Scientist: The target is a bacterial alcohol dehydrogenase: MQQFNFPTLVYFGEDALVELATTIKAKGYQKALLVSDKTLSALGVVASVKSIITQQGIEVIVFDHVHANPIEADVENGAAVFNDQDCDCILALGGGSAMDVAKVIKVAATHPGPLSQYDDAIGGDKRIINAMPPLYAIPTTAGTGSEVGRSGVIILGKSKLKTIIFSPKLMPDIAVLAPQLTTGLPPHITAATGIDAFTHSLEAFLAPGFHPMADGIALQGMRLCIENLDTCVNQGSQIKARGNMQVAAMMGATAFQKGLGMIHSLAHPLSAQHNMHHGLANALLLPESIKYIEQSPLNSEQKQRIESVRQLFTASNLAKNTLSQTCHQWFHSLGITFGLRNYHIDEQHLAALADDAFADPCHQSNIITVSKADLLTVYRRAL

The starting minibinder is: MFEQHAEGFLTLFRGDGELAEAGRELVERLRAAYRAATTPEAKQDVIRRLSRYHFANLGISNYP

This is the structural model for those sequences.
Amino acid sequence: MQQFNFPTLVYFGEDALVELATTIKAKGYQKALLVSDKTLSALGVVASVKSIITQQGIEVIVFDHVHANPIEADVENGAAVFNDQDCDCILALGGGSAMDVAKVIKVAATHPGPLSQYDDAIGGDKRIINAMPPLYAIPTTAGTGSEVGRSGVIILGKSKLKTIIFSPKLMPDIAVLAPQLTTGLPPHITAATGIDAFTHSLEAFLAPGFHPMADGIALQGMRLCIENLDTCVNQGSQIKARGNMQVAAMMGATAFQKGLGMIHSLAHPLSAQHNMHHGLANALLLPESIKYIEQSPLNSEQKQRIESVRQLFTASNLAKNTLSQTCHQWFHSLGITFGLRNYHIDEQHLAALADDAFADPCHQSNIITVSKADLLTVYRRAL
Amino acid sequence: MFEQHAEGFLTLFRGDGELAEAGRELVERLRAAYRAATTPEAKQDVIRRLSRYHFANLGISNYP
Repeated sequence: MQQFNFPTLVYFGEDALVELATTIKAKGYQKALLVSDKTLSALGVVASVKSIITQQGIEVIVFDHVHANPIEADVENGAAVFNDQDCDCILALGGGSAMDVAKVIKVAATHPGPLSQYDDAIGGDKRIINAMPPLYAIPTTAGTGSEVGRSGVIILGKSKLKTIIFSPKLMPDIAVLAPQLTTGLPPHITAATGIDAFTHSLEAFLAPGFHPMADGIALQGMRLCIENLDTCVNQGSQIKARGNMQVAAMMGATAFQKGLGMIHSLAHPLSAQHNMHHGLANALLLPESIKYIEQSPLNSEQKQRIESVRQLFTASNLAKNTLSQTCHQWFHSLGITFGLRNYHIDEQHLAALADDAFADPCHQSNIITVSKADLLTVYRRAL
Repeated sequence: MFEQHAEGFLTLFRGDGELAEAGRELVERLRAAYRAATTPEAKQDVIRRLSRYHFANLGISNYP
């Protein structure tokens, strides 16, 4: 049996926040809790979003105490504000942390404590049974995917173990993609996050199994990256290209329910052990990973999937003889400097990286089966 | 297989501190749920729960 999940309702465009405010008013909601962080408050982003919502007569109560690793107290404090102020809906503004806190505030505001009884590890979704206020997700970062996710991640105990609160009912009721909220990302970060979004769709498409809905989403997600990422890097104020990249990132986050692969397994340890930006880690490992796959014994379906991806680059005159060459030259044109040695990673680090890459679950859905030795080979070639 | 996923998850929690113990306790709880599951779908659901925990503790909160 296969399961196909679709994202929630999406509002997209420069006027998406105005449309959200109209929708909130039309549904009869009067007072929103806006969940965000101090950084976005200090940058004026919170005030800007609040102003748009209040112009429709909807009161906005700001809770901007979300931290990068949110704890139970952050959720309990937010839920207390929600109830004490008689809020009737929730806005999440920011990245994954704001989204996670907002999702769990829904639970904490409407269900008895302690929050530990809703832990995914004990099937806590079966206890999330009460009606909850709507959640409207407003991402300010490209491509976390939390705006279309069903989990909230909170530290609940005195250990630093991150606990998962999971329910289909935690899916945001509307995801709001307002491209003007993303124009502040510098070129370096724009390239890294855009390549990460491309890699989500690439690995989802290459992953084995029958999932034509994910495949179609992944192909279009990659096409949008190929057509728009150069403009976002070189002309970062160009709203149309920024919007297309937001959509591409959401498409990749939706498509990877099919699976990821060896590129993400190789990238995660670079971030964890060497503090490398996740998108940069993907960029550095993708061309050598694809080359390794292309040089392996492949059946006709696997070859056709790789060729389908390479063909996406033809309309932009970026296609080279192989997909690995195509991606290498494209990432170079986006400003990527290849060679792990340029990032202070050399032969002595590779054994520990390969151990963790093999332990990472992503390669289990790779287009080909890979061993720890195979992963080590790719790291060595990427030096 | 559950044990391969459990081994991978536990690489995040090497040592003897409270975090490492919490990680091992989580795996024991999920192992018990896996053994109690009577259908392939129920067993796969336990593996998905473990995978969600693994990705969350790598800083990836949107794994479905």

Every structure and outcome here comes from prediction, and none has been measured.

What happens with T11->R in the binder's first helix, together with G15->N in the following loop?

Colleague: The pair is predicted to be advantageous and becomes the running best. T11 only grazes target D356 and A359, whereas arginine forms salt bridges with target D355 and D356. Position 15 has no steady contact either way. Charge pairing is a plausible cause, though the swaps aren't separated.

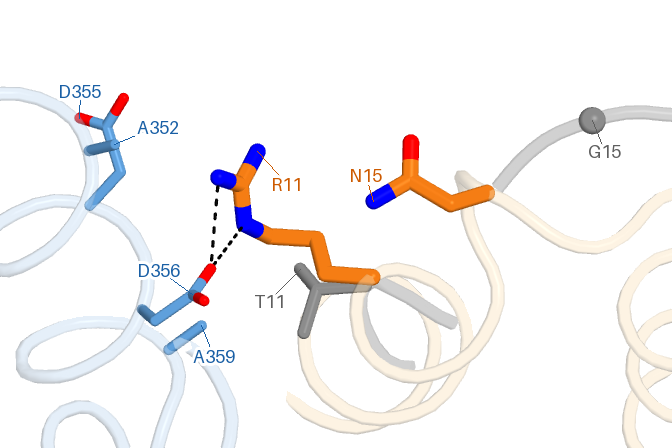
T11->R and G15->N with target A352, D355, D356 and A359; old side chains are gray, new ones orange and target residues blue. Throughout, dashed lines are the polar contacts of just the one model drawn; a bond that most other predictions lack is treated as absent in the text.

Scientist: And N57->D, in the third helix?

Colleague: A predicted loss, so N57 stays. Asparagine rests against target K162 and hydrogen-bonds to its backbone, while aspartate hardly reaches it. Aspartate's side chain cannot donate a hydrogen bond, which may matter here.

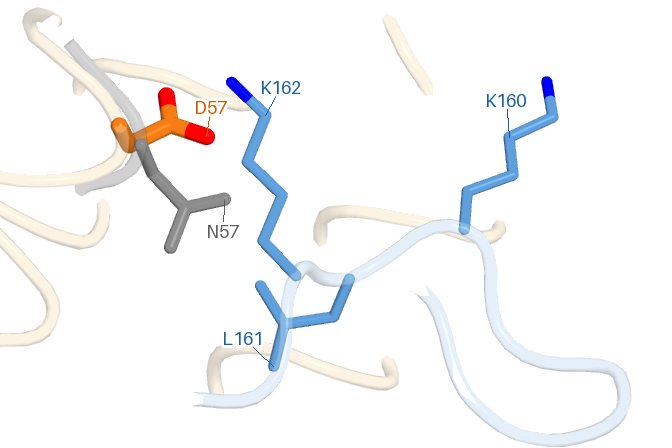
N57->D with target K160, L161 and K162.

Scientist: How does F13->Y fare in the first helix?

Colleague: It is computed to be favorable and joins the running best. Both rings lie against target L161. Elsewhere, binder Q4, H5 and F9 gain contacts with target Q364, P361 and L161, respectively. The helix may settle differently, but the added hydroxyl has no evident target partner.

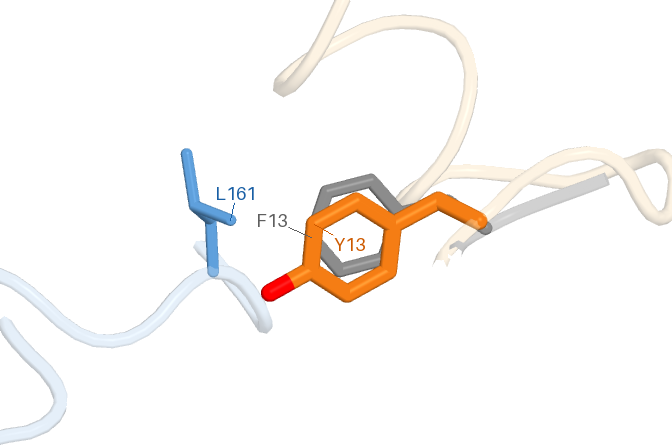
F13->Y with target L161.

Scientist: What about L58->M, in the third helix?

Colleague: That swap is predicted to be damaging, and leucine remains. Branched leucine and the more flexible methionine both meet target H268, so the contacts don't explain the difference.

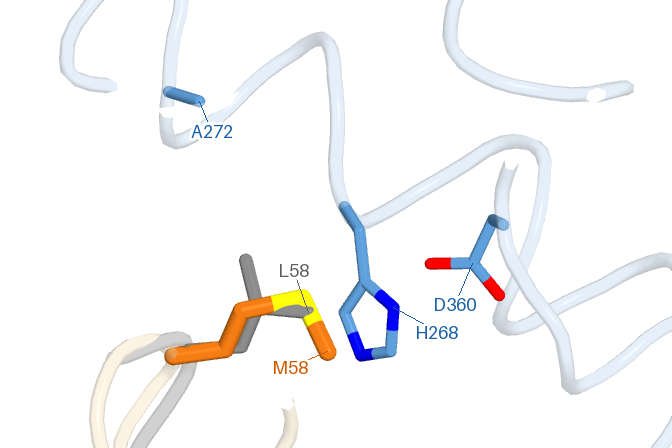
L58->M with target H268, A272 and D360.

Scientist: Suppose a candidate combines E18->D in the second helix with N57->Q in the third.

Colleague: It is computed to be unfavorable, and neither swap is kept. E18 forms a salt bridge with target K160, which the shorter aspartate loses. Glutamine at 57 stays against target K162 and hydrogen-bonds to its backbone. The lost bridge may be the cost, but either swap could contribute.

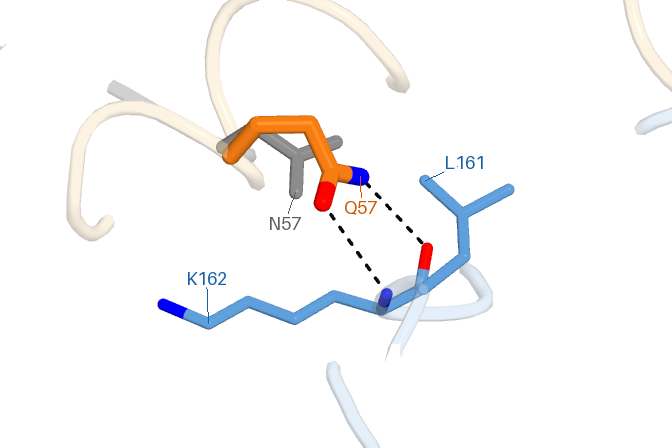
N57->Q with target L161 and K162.

Scientist: What does A56->G do in the third helix?

Colleague: It brings a predicted gain and is carried forward. Alanine's methyl group sits against target V153 and I164, which glycine only brushes, and binder Y53 loses its hydrogen bond to the I164 backbone. These losses don't account for a gain, especially as glycine usually destabilizes helices.

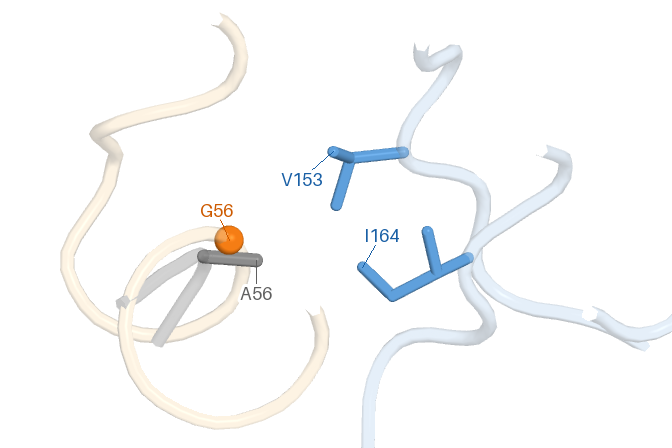
A56->G with target V153 and I164.

Scientist: And D16->A, in the loop after the first helix?

Colleague: This is predicted to be damaging, so D16 stays. Aspartate makes a salt bridge with target K160, while alanine has no lasting contact. The loop probably benefits from a negative charge beside that lysine.

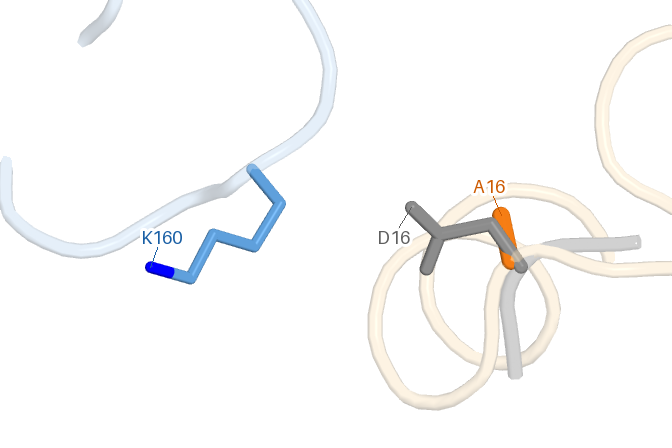
D16->A with target K160.

Scientist: How about H5->L in the first helix with R49->V in the third?

Colleague: Together they give a predicted loss and are dropped. Leucine leans on target P361, which histidine scarcely meets. Valine stays beside target D120 and A121 but lacks arginine's hydrogen bond to the A121 backbone. That bond may matter, although this candidate cannot apportion blame.

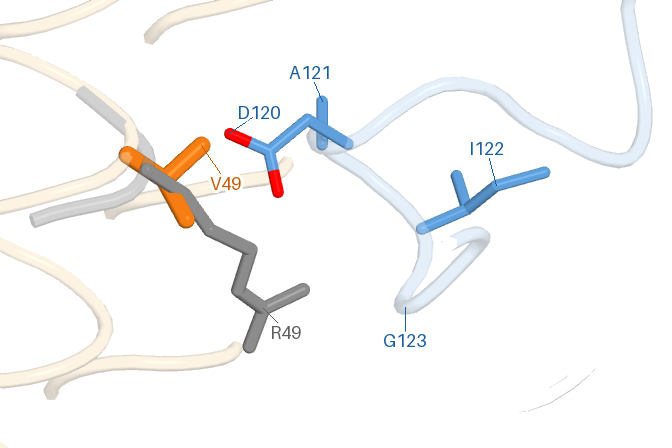
R49->V with target D120, A121, I122 and G123.

Scientist: What about H5->Y alone?

Colleague: It is predicted to be tolerated, with about the same result, so the running best keeps histidine. Tyrosine contacts target P361 and hydrogen-bonds to Q364, both of which histidine only skims. Meanwhile, binder R49 comes near target K126, and repulsion between those positive charges might offset the added contacts.

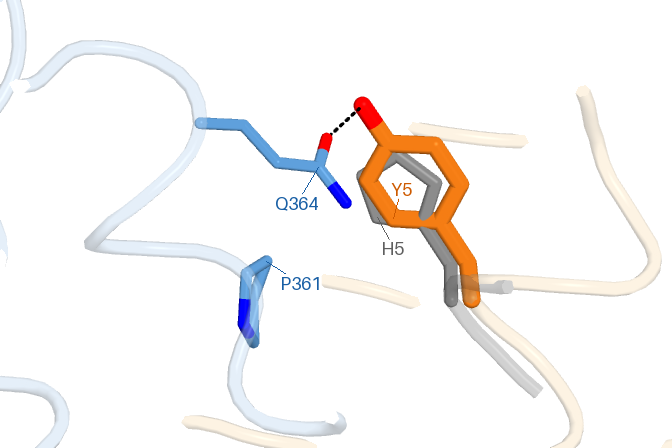
H5->Y with target P361 and Q364.

Scientist: And E7->K, also in the first helix?

Colleague: A large predicted loss, so E7 is retained. Glutamate rests against target A359, whereas lysine finds no steady partner. Binder S61 also loses its hydrogen bond to target S146, and binder R49 approaches target K126. Reversing the charge may shift the binder's seating, though the contacts don't fully explain so large an effect.

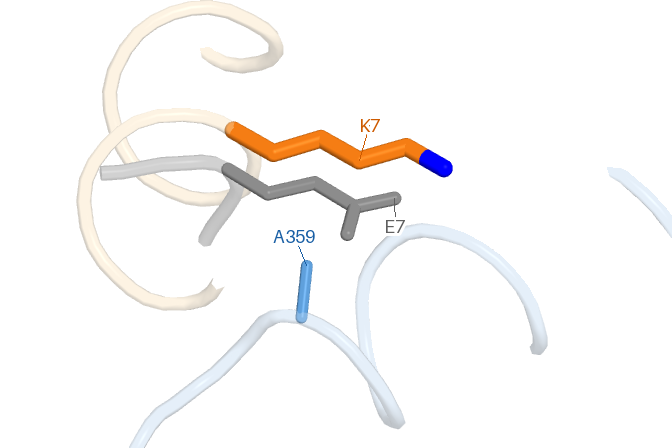
E7->K with target A359.

Scientist: Back in the third helix, what does L58->Y give?

Colleague: It is computed to be unfavorable, and leucine stays. Tyrosine keeps the contact with target H268, adds A272 and hydrogen-bonds to D360. However, binder E7 and R11 lose their packing against target A359 and D356, respectively. Accommodating the ring may disturb the first helix.

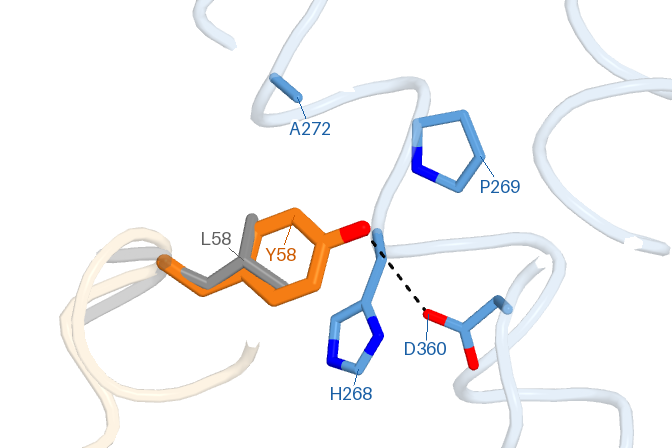
L58->Y with target H268, P269, A272 and D360.

Scientist: Consider L19->R in the second helix with G56->S in the third.

Colleague: That candidate is predicted to be damaging and is set aside. Leucine touches target K160 and L161; arginine bonds to the K160 backbone but gives up the hydrophobic contact with L161. Serine meets target I164 more fully than glycine does, while binder N57 loses its packing against target K162. Either swap could be responsible.

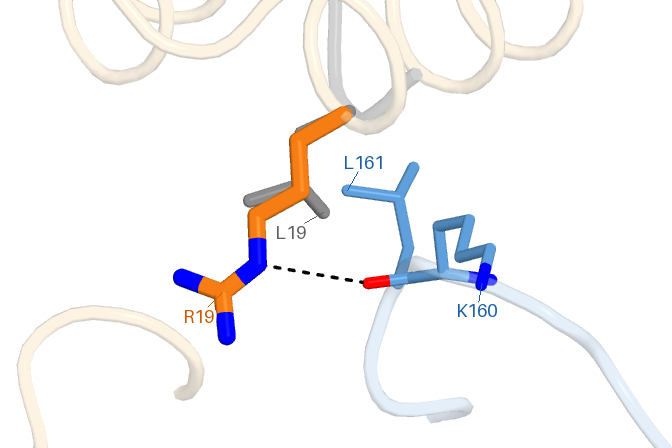
L19->R with target K160 and L161.

Scientist: What of R52->M in the third helix with S61->G in the tail?

Colleague: The result is a predicted loss, leaving the running best unchanged. Methionine retains contact with target F166 and adds I164, but cannot replace arginine's salt bridge to D120. Glycine forfeits serine's hydrogen bond to target S146. Both polar losses may count, even though binder R48 now pairs with D120.

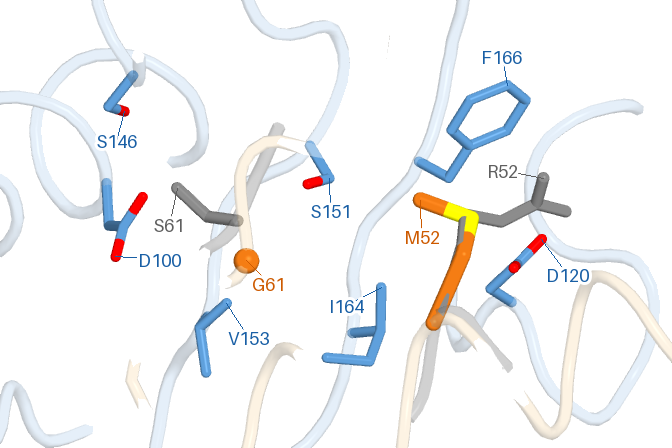
R52->M and S61->G with target D100, D120, S146, S151, V153, I164 and F166.

Scientist: And Y13->F in the first helix with S51->L in the third?

Colleague: They are computed to be favorable, and both enter the running best. Position 13 contacts target L161 with either ring. S51 has no steady partner, whereas leucine reaches target P361, a suitable nonpolar surface. Since tyrosine is favored at 13 in the earlier comparison, leucine is the likelier contributor, but no candidate isolates it.

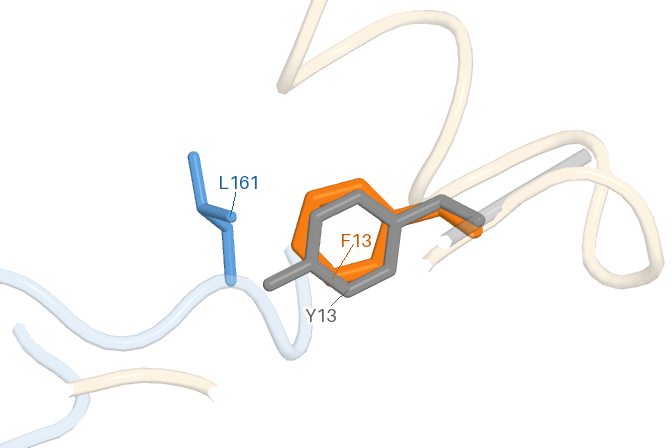
Y13->F with target L161.

Scientist: How do R11->Y in the first helix and L26->Y in the second fare?

Colleague: They are predicted to be strongly damaging, and neither is kept. Y11 hydrogen-bonds to target D355 but loses arginine's salt bridge to D356 and its hydrogen bonds with A352 and Q273. Neighboring binder L12 and R14 lose contacts with Q273 too. Y26 meets target A121 and L161 more fully than leucine does. Disruption around position 11 is a plausible cause, though added bulk at 26 could also hurt.

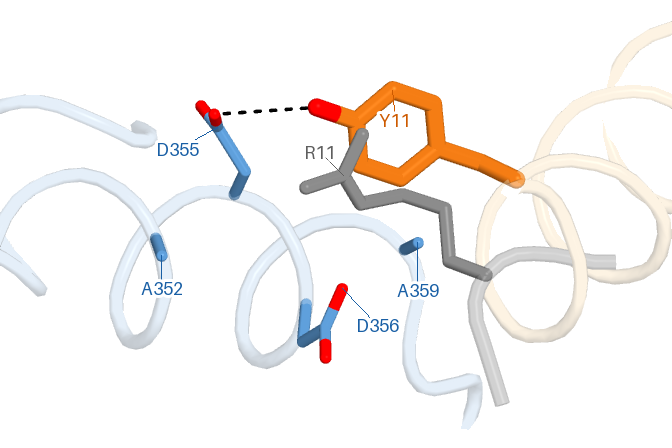
R11->Y with target A352, D355, D356 and A359.

Scientist: Which candidate is best overall?

Colleague: The one carrying T11->R, G15->N, S51->L and A56->G, with phenylalanine back at 13. It shows a large predicted gain over the start, and its interface is modelled with confidence.

Its sequence is: MFEQHAEGFLRLFRNDGELAEAGRELVERLRAAYRAATTPEAKQDVIRRLLRYHFGNLGISNYP

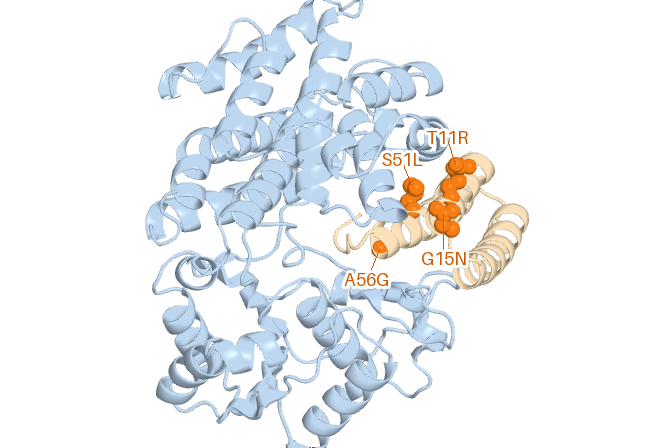
The final complex, with the target pale blue, the binder pale orange and side chains that differ from the start as orange spheres.

Scientist: So what does this target want from a binder?

Colleague: The predictions favor complementary charges: binder R11 and R14 against target D356, binder R52 against target D120, and binder D16 against target K160. They also favor nonpolar cover, with binder F13, L19 and A22 around target L161, and binder L51, F55 and L58 across target P361 and H268. Binder Y53, N57 and S61 supply hydrogen bonds to target D119, K162 and D100, respectively, and glycine is preferred over alanine at binder position 56.

On the binder, the predictions argue against lysine at 7, alanine at 16, aspartate at 57, and methionine or tyrosine at 58. Replacing the arginines at 11, 49 or 52 also looks unfavorable, although that evidence comes only from paired swaps.